# A nanobody against a VapC45 PIN-like domain

A proline on the face of a helix marks this site, with a short loop and the chain's N-terminus nearby. The target is a bacterial VapC45 PIN-like domain-containing protein, and the binder is a nanobody. All structures here are computed, so read every effect on binding as a prediction.

Target sequence: MSPVFFTDRNLGKKFPDILRAAGLTVERHAEHFAHDCPDEDWLKDIGKKGWIAVTHDGRIRYKPNELAAVMHHRVALLVVIGAAPYPQLAQAFVATAPRILSFVGRHRPPYIAKVYRAAADEAEKNSAAPGRIELWYPTTSVS

Starting nanobody: DVQLVESGGGLVQPGGSLRLSCAASESFDIRGAMAWYRQGPGEQRELVAVIILNGLADYADSVKGRFTISRDNAKNMVYLLMSNLRPEDTAVYYCNRLLGGPWGQGTQVTVSS

The two are predicted to dock like this:
Amino acid sequence: MSPVFFTDRNLGKKFPDILRAAGLTVERHAEHFAHDCPDEDWLKDIGKKGWIAVTHDGRIRYKPNELAAVMHHRVALLVVIGAAPYPQLAQAFVATAPRILSFVGRHRPPYIAKVYRAAADEAEKNSAAPGRIELWYPTTSVS
Amino acid sequence: DVQLVESGGGLVQPGGSLRLSCAASESFDIRGAMAWYRQGPGEQRELVAVIILNGLADYADSVKGRFTISRDNAKNMVYLLMSNLRPEDTAVYYCNRLLGGPWGQGTQVTVSS
């Protein structure tokens, strides 16, 4: 089975388009859900589908009930860290995608992981320098 | 028939090299993420390397710097070049999509003096 990434509404169209061009399988929130669909409802749906949610850390929306929903619905959630235009974040995600996919292949949902761009000095030398992915929750190897 | 056929394994001395091949049938779409796995005696199958469509790759820590995954999309092939082989690399090696699917027979790699 190929992994399916699911981009939330905030990432728009350009971010998923760049991922798709790199050969990743991507589904967009807007393709499946109404604009105002509650997070609980689409988290439940994508958790059943086994899709890997992708969101941006530019929002302060991961309150305790949202964390509980991710865990309850057994969702794999990736949080893209950093402020940058979405095409730039998408290119960094693509550069990191092999590491992200290695992580996805080794971890069972539910989890939340943070995806970081390459360090600024590495990105300056090589715009395609890979970043890293870090398990954030659960806080230990215990699921 | 069989959708994925691994080959190129064998007996090799420590420090040696092997090149594994994975031939996918025309009906098997390899455009997604492809991976090599291995399973040693009495062990669970583990992810060794992953490659995406554009050629970017990642590796298990135990093989970084020694193994190279590559692909030839026109020939529907995936490869694993293994160098500086160690006894602990002894395993049956399998290719597949990253999240699995039907497994081939694999190819045995044995690293021994």

Numbering runs sequentially along each chain, without an antibody scheme. The binder's CDR2 lies over the proline, Pro98, and reaches the target's loop at Ala22 and Gly23, while CDR3 meets the target's N-terminus. Each variant is built on the running best and compared with it, beginning with the starting nanobody.

## Leu99 to Gln

Q: The binder's Leu99, in CDR3, packs against target Met1 and Pro3 and shares a backbone hydrogen bond with Met1. What happens with glutamine there?

A: The modelled interface deteriorates. Gln99 keeps only the Pro3 contact, and binder Leu47, in the framework, loses its hold on target Arg106. Losing the backbone bond suggests that the loop shifts. The swap is dropped.

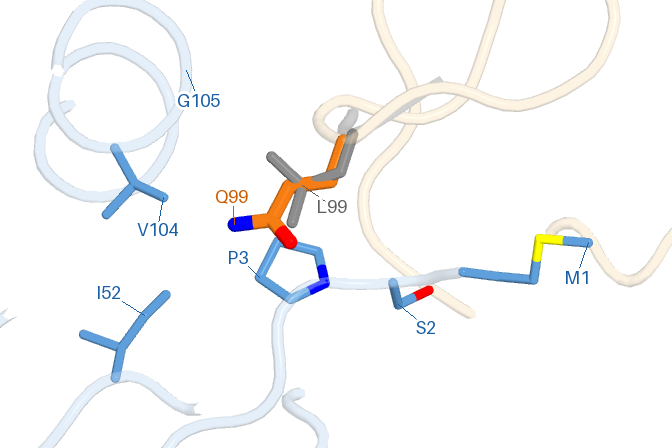
Leu99 to Gln near target Met1 and Pro3, with the old side chain gray, the new one orange and target residues blue. In every panel, a dashed line is a polar contact in that particular model; the text goes by what most predictions agree on, which may be fewer bonds.

## Gly101 to Thr

Q: The binder's Gly101, in CDR3, only grazes target Met1. What does threonine do?

A: The modelled interface is essentially unchanged. Threonine also just brushes Met1, so this position probably lies at the margin. Glycine stays.

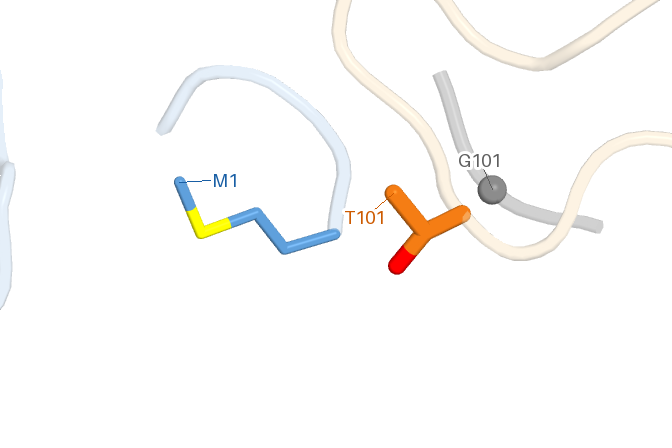
Gly101 to Thr beside target Met1.

## Asn54 to Leu and Asp58 to Thr

Q: In the binder's CDR2, Asn54 skims target Ala22 and Val94, while Asp58 lies against Pro98 and Arg99 and hydrogen-bonds to Ser102. How do leucine and threonine fare?

A: The modelled interface deteriorates sharply, leaving no reliable pose. Threonine lacks aspartate's charge and may not reach Ser102, though either swap could be responsible. Neither is kept.

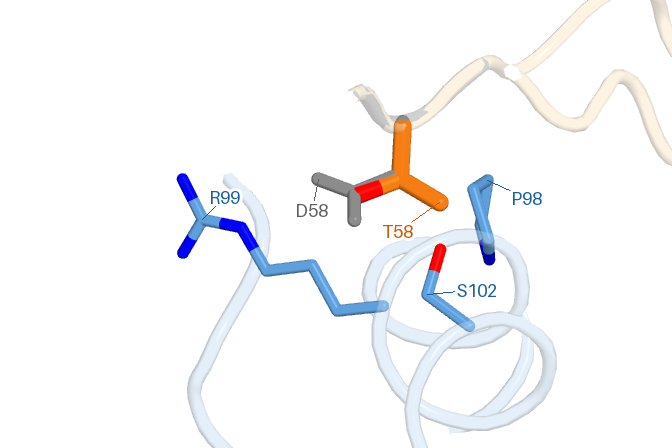
Asp58 to Thr, overlaid on the earlier pose, with target Pro98, Arg99 and Ser102.

## Val50 to Gln and Leu53 to Thr

Q: The binder's Val50, in CDR2, rests on target Pro98, Leu101 and Ser102, and its Leu53 covers Ala22 and Gly23. What follows from glutamine and threonine?

A: A large deterioration follows, and the model cannot place the binder confidently. Both swaps put polar groups against largely nonpolar surface, a plausible cost. The pair is discarded.

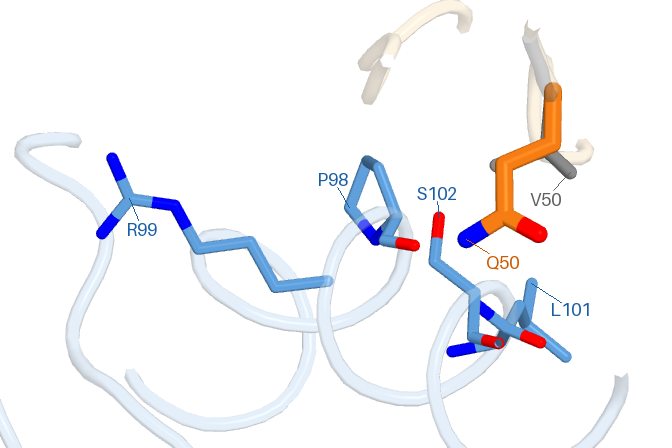
Val50 to Gln, overlaid on the earlier pose, with target Pro98, Leu101 and Ser102.

## Gly32 to Leu and Asp58 to Phe

Q: The binder's Gly32, in CDR1, lightly touches target Ser2 and Gly23, and its Asp58 bonds to Ser102. What about leucine and phenylalanine?

A: The modelled interface deteriorates severely, with no dependable pose. Phenylalanine cannot reproduce the hydrogen bond, and leucine may crowd a spot that held no side chain. Both are set aside.

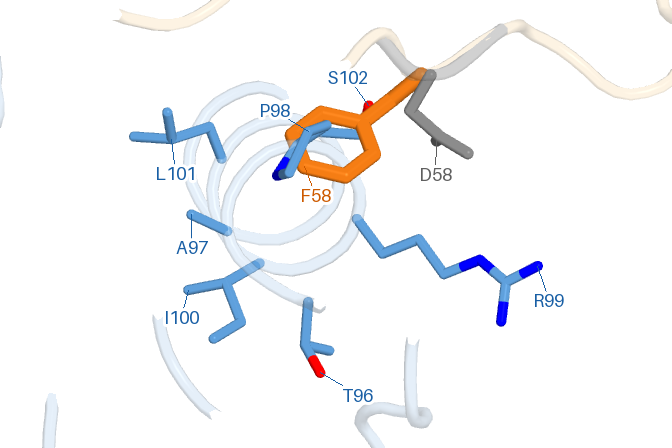
Asp58 to Phe, overlaid on the earlier pose, with target Pro98, Arg99 and Ser102.

## Leu98 to Tyr

Q: The binder's Leu98, in CDR3, packs against target Pro3 and Leu101. What changes with tyrosine?

A: The modelled interface improves. Tyr98 keeps that packing, its hydroxyl bonds to the backbone of target Leu101 and Gly105, and its own backbone bonds to Ser2. The ring probably fills the space between N-terminus and helix better, even though binder Leu47 lets go of target Arg106. This becomes the running best.

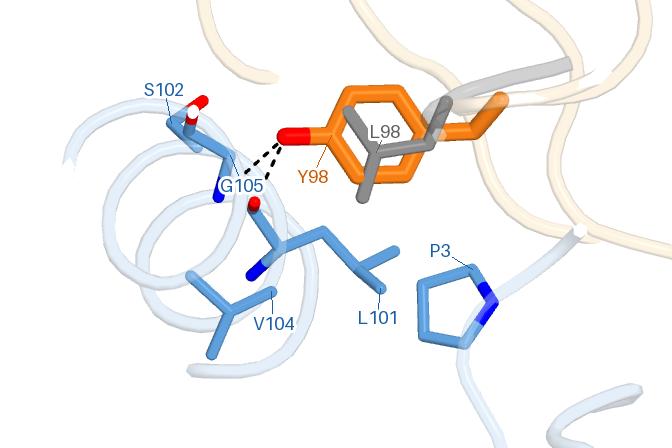
Leu98 to Tyr among target Pro3, Leu101 and Gly105.

## Val50 to Phe and Leu99 to Tyr

Q: The binder's Val50 now touches target Pro98 and Leu101, while its Leu99 touches Pro3 and Gly105 and bonds to Met1 through the backbone. How do phenylalanine and tyrosine fit?

A: The modelled interface deteriorates greatly, and the pose becomes uncertain. A ring may be too bulky in valine's place, but the tyrosine could also contribute. Neither carries forward.

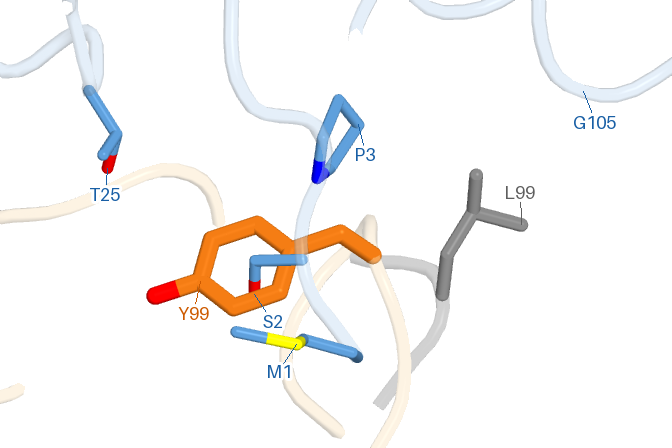
Leu99 to Tyr, overlaid on the earlier pose, with target Met1, Pro3 and Gly105.

## Leu53 to Met and Tyr98 to Asn

Q: The binder's Leu53 covers target Ala22 and Gly23, and its Tyr98 bridges the target's N-terminus and helix. What do methionine and asparagine bring?

A: They bring a deterioration in the modelled interface. Met53 keeps leucine's contacts. Asn98 still touches target Pro3 and bonds to Leu101, but the bonds to Ser2 and Gly105 disappear. That makes the missing ring the likelier cause, without proving it. The running best stands.

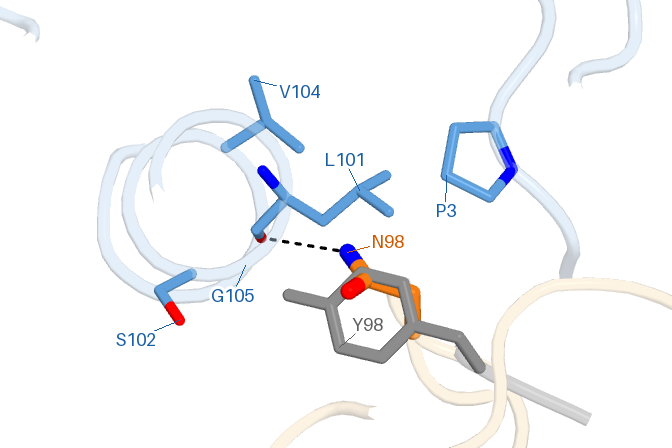
Tyr98 to Asn among target Pro3, Leu101 and Gly105.

## Val50 to Ile and Ile52 to Leu

Q: The binder's Val50 and Ile52 both press on target Pro98, and Val50 also meets Leu101. What comes of isoleucine and leucine, respectively?

A: The modelled interface deteriorates drastically, with no trustworthy pose. Both swaps preserve hydrophobicity, so the packing around the proline may depend on exact size and branching. Both are dropped.

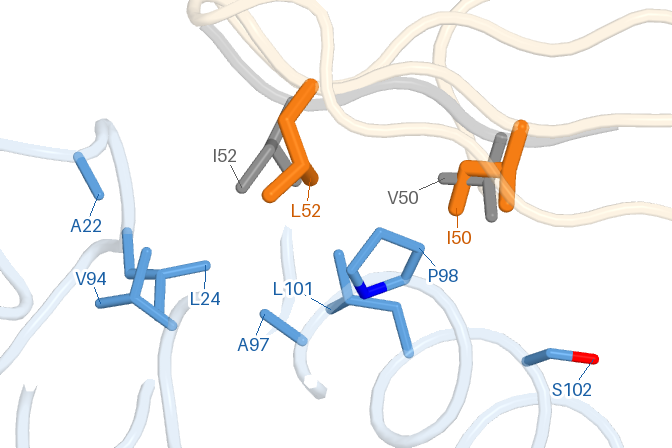
Val50 to Ile and Ile52 to Leu around target Val94, Pro98 and Leu101.

## Tyr98 to Lys

Q: The binder's Tyr98 lies against target Pro3 and Leu101 and bonds to the helix backbone. How does lysine do there?

A: This swap alone makes the modelled interface deteriorate steeply, and no convincing pose remains. Lysine probably brings a poorly compensated charge into a nonpolar spot while giving up the ring's broad surface. Tyrosine stays.

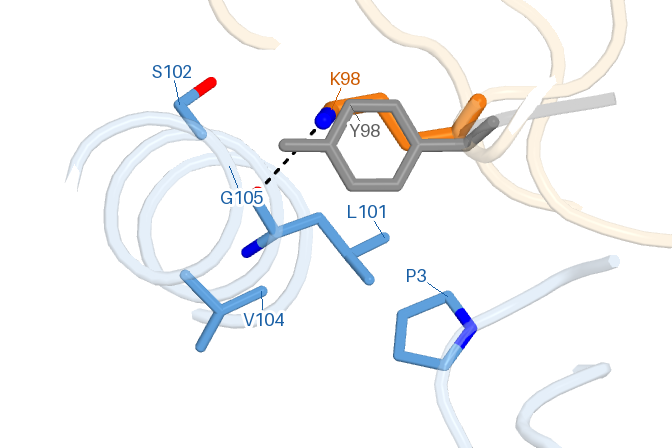
Tyr98 to Lys near target Pro3, Leu101 and Gly105.

## Ile52 to Phe and Leu99 to Met

Q: The binder's Ile52 sits on target Pro98, and its Leu99 meets Met1, Pro3 and Gly105. What results from phenylalanine and methionine?

A: The result is a large deterioration of the modelled interface, without a settled pose. Methionine is close to leucine in size, so crowding at the proline is the more tempting explanation, though it is untested. Neither swap is kept.

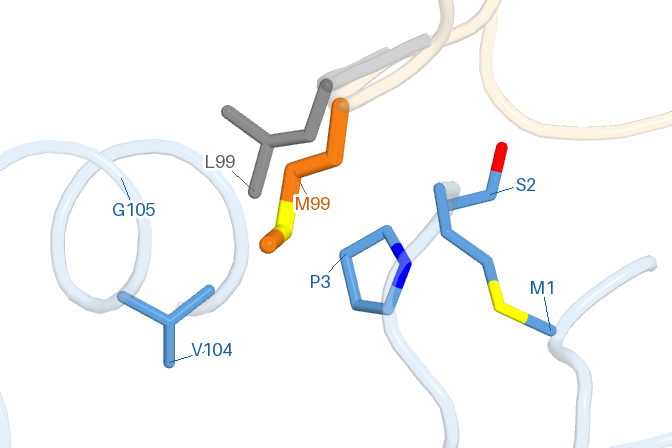
Leu99 to Met, overlaid on the earlier pose, with target Met1, Pro3 and Gly105.

## Ile52 to Leu and Tyr98 to Leu

Q: The binder's Ile52 contacts target Pro98, and its Tyr98 contacts Ser2, Pro3, Leu101 and Gly105. What if both become leucine?

A: The modelled interface deteriorates heavily, and the binder has no clear placement. The starting nanobody held a pose with Leu98, so suspicion falls on Leu52, perhaps compounded by losing the ring. The pair is discarded.

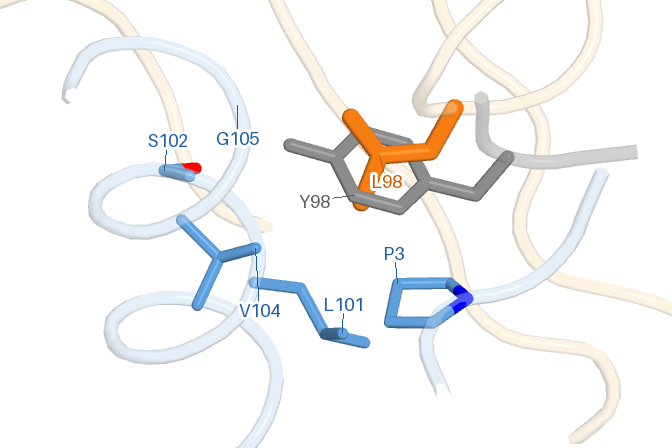
Tyr98 to Leu near target Pro3, Leu101 and Gly105.

## Leu99 to Arg

Q: The binder's Leu99 packs against target Pro3 and Gly105, with its backbone bonded to Met1. What does arginine do?

A: The modelled interface deteriorates. The new arginine touches only Pro3, the Met1 bond goes, and binder Tyr98 loses its bond to target Ser2. The long, charged side chain seems to disturb the pairing with the N-terminus. Leucine stays.

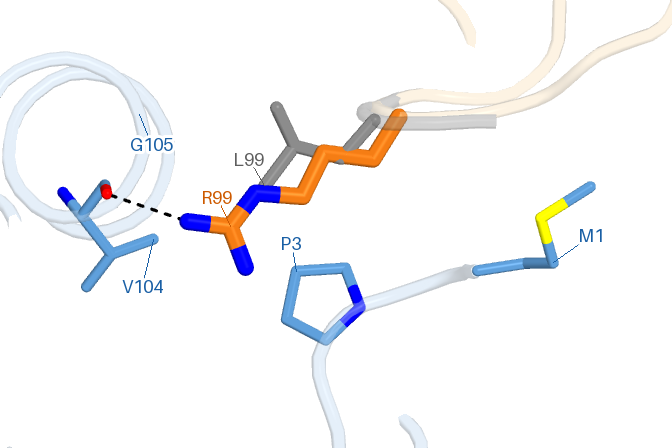
Leu99 to Arg near target Met1, Pro3 and Gly105.

## Tyr98 to Phe and Leu99 to Gln

Q: The binder's Tyr98 and Leu99 both touch target Pro3 and bond to the N-terminus, and the tyrosine also bonds to the helix. How do phenylalanine and glutamine compare?

A: Together they improve the modelled interface, giving a new running best. Phe98 keeps its packing on target Pro3 and Leu101 and its backbone bond to Ser2, so the hydroxyl appears dispensable. Gln99 retains the Met1 bond that it lost beside Leu98, perhaps because the ring steadies the loop. The contacts do not explain the gain, and neither swap can claim it alone.

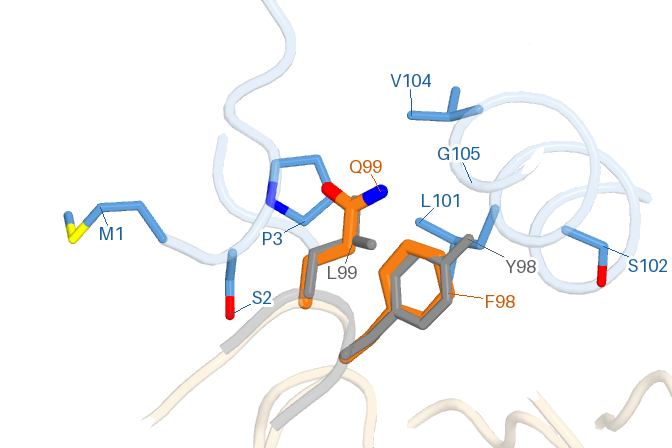
Tyr98 to Phe and Leu99 to Gln with target Met1, Ser2, Pro3 and Leu101.

## Ala33 to Pro and Leu56 to Ala

Q: The binder's Ala33, in CDR1, barely reaches target Gly23 and Leu101, while its Leu56, in CDR2, lies on Ala95 and Pro98. What happens with proline and alanine?

A: The modelled interface improves. Pro33 packs against target Leu101, and Ala56 keeps Pro98 while releasing Ala95. Proline may fill a gap and stiffen CDR1, or alanine may let CDR2 settle more closely. Both enter the running best.

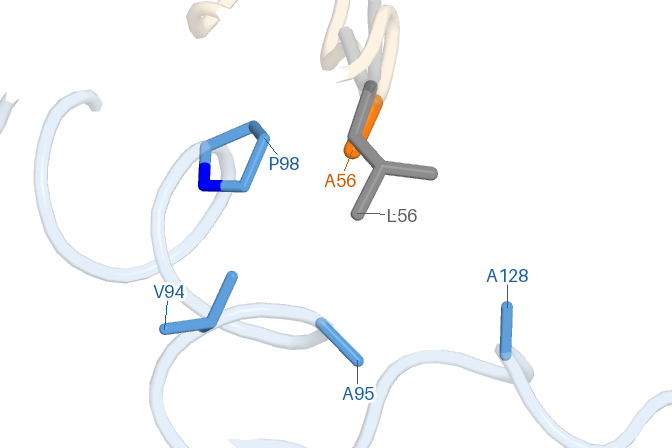
Leu56 to Ala beside target Val94, Ala95 and Pro98.

## Val50 to Ala and Asp58 to Asn

Q: The binder's Val50 touches target Pro98 and Leu101, and its Asp58 bonds to Ser102 beside Arg99. How do alanine and asparagine fare?

A: The modelled interface deteriorates badly, leaving the pose unresolved. Alanine could open a cavity, and asparagine removes a negative charge next to the target's arginine. Either might suffice, and both are dropped.

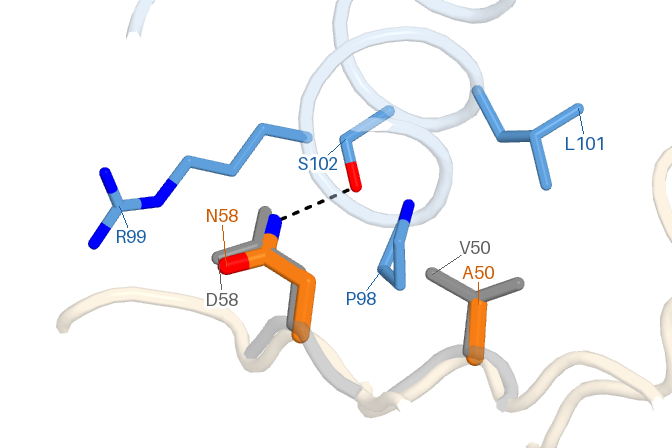
Val50 to Ala and Asp58 to Asn with target Pro98, Arg99, Leu101 and Ser102.

## Ala56 to His and Asp58 to Glu

Q: The binder's Ala56 touches target Pro98, and its Asp58 meets Pro98, Arg99 and Ser102. What do histidine and glutamate offer?

A: The modelled interface deteriorates. His56 reaches additional target residues, Val94, Ala95 and Ala128, and Glu58 forms a salt bridge with Arg99, but the Ser102 bond is gone. That bond may matter more than the additions, or histidine may fit awkwardly. The running best stands.

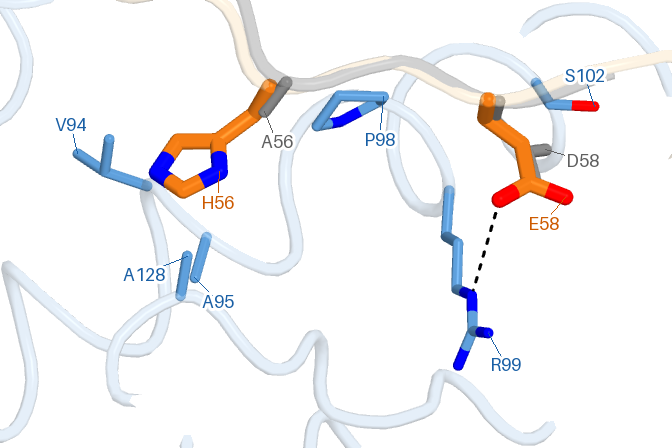
Ala56 to His and Asp58 to Glu with target Val94, Pro98, Arg99 and Ser102.

## Pro33 to Trp

Q: The binder's Pro33 packs against target Leu101. What does tryptophan do in its place?

A: The modelled interface deteriorates dramatically, and no credible pose emerges. Alanine and proline both fit here, so the indole is probably too large. Proline stays.

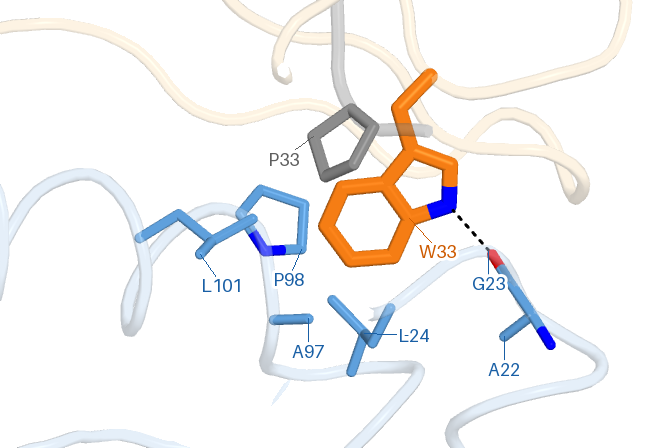
Pro33 to Trp among target Gly23, Pro98 and Leu101.

## What this target wants from a binder

The overall best design carries Ala33 to Pro, Leu56 to Ala, Leu98 to Phe and Leu99 to Gln. Its modelled interface is confidently placed and greatly improved over the start.

Final nanobody: DVQLVESGGGLVQPGGSLRLSCAASESFDIRGPMAWYRQGPGEQRELVAVIILNGAADYADSVKGRFTISRDNAKNMVYLLMSNLRPEDTAVYYCNRFQGGPWGQGTQVTVSS

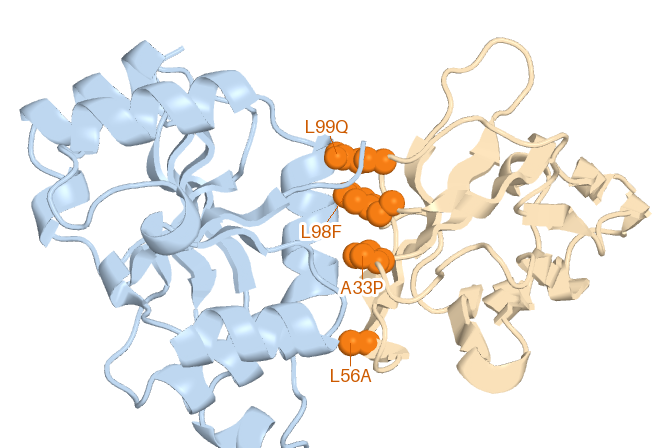
The whole final complex, with the target pale blue, the binder pale orange and side chains that differ from the start as orange spheres.

Around target Pro98 and Leu101, the predictions favor compact nonpolar binder residues: Pro33, Val50, Ile52 and Ala56, with Leu53 against the target's Ala22. They also favor binder Asp58, whose short acidic side chain bonds to target Ser102. Every variant altering binder position 50, 52 or 58 fares worse, although each carries a second swap.

Between target Pro3 and Leu101, the predictions favor an aromatic ring at binder position 98. The CDR3 backbone is best kept paired with target Met1 and Ser2, which glutamine at binder position 99 allows when phenylalanine precedes it.

The predictions argue against tryptophan at binder position 33, lysine at 98 and arginine at 99 and, less directly, against reshaping the side chains at 50 and 52 or giving up Asp58's hydrogen bond.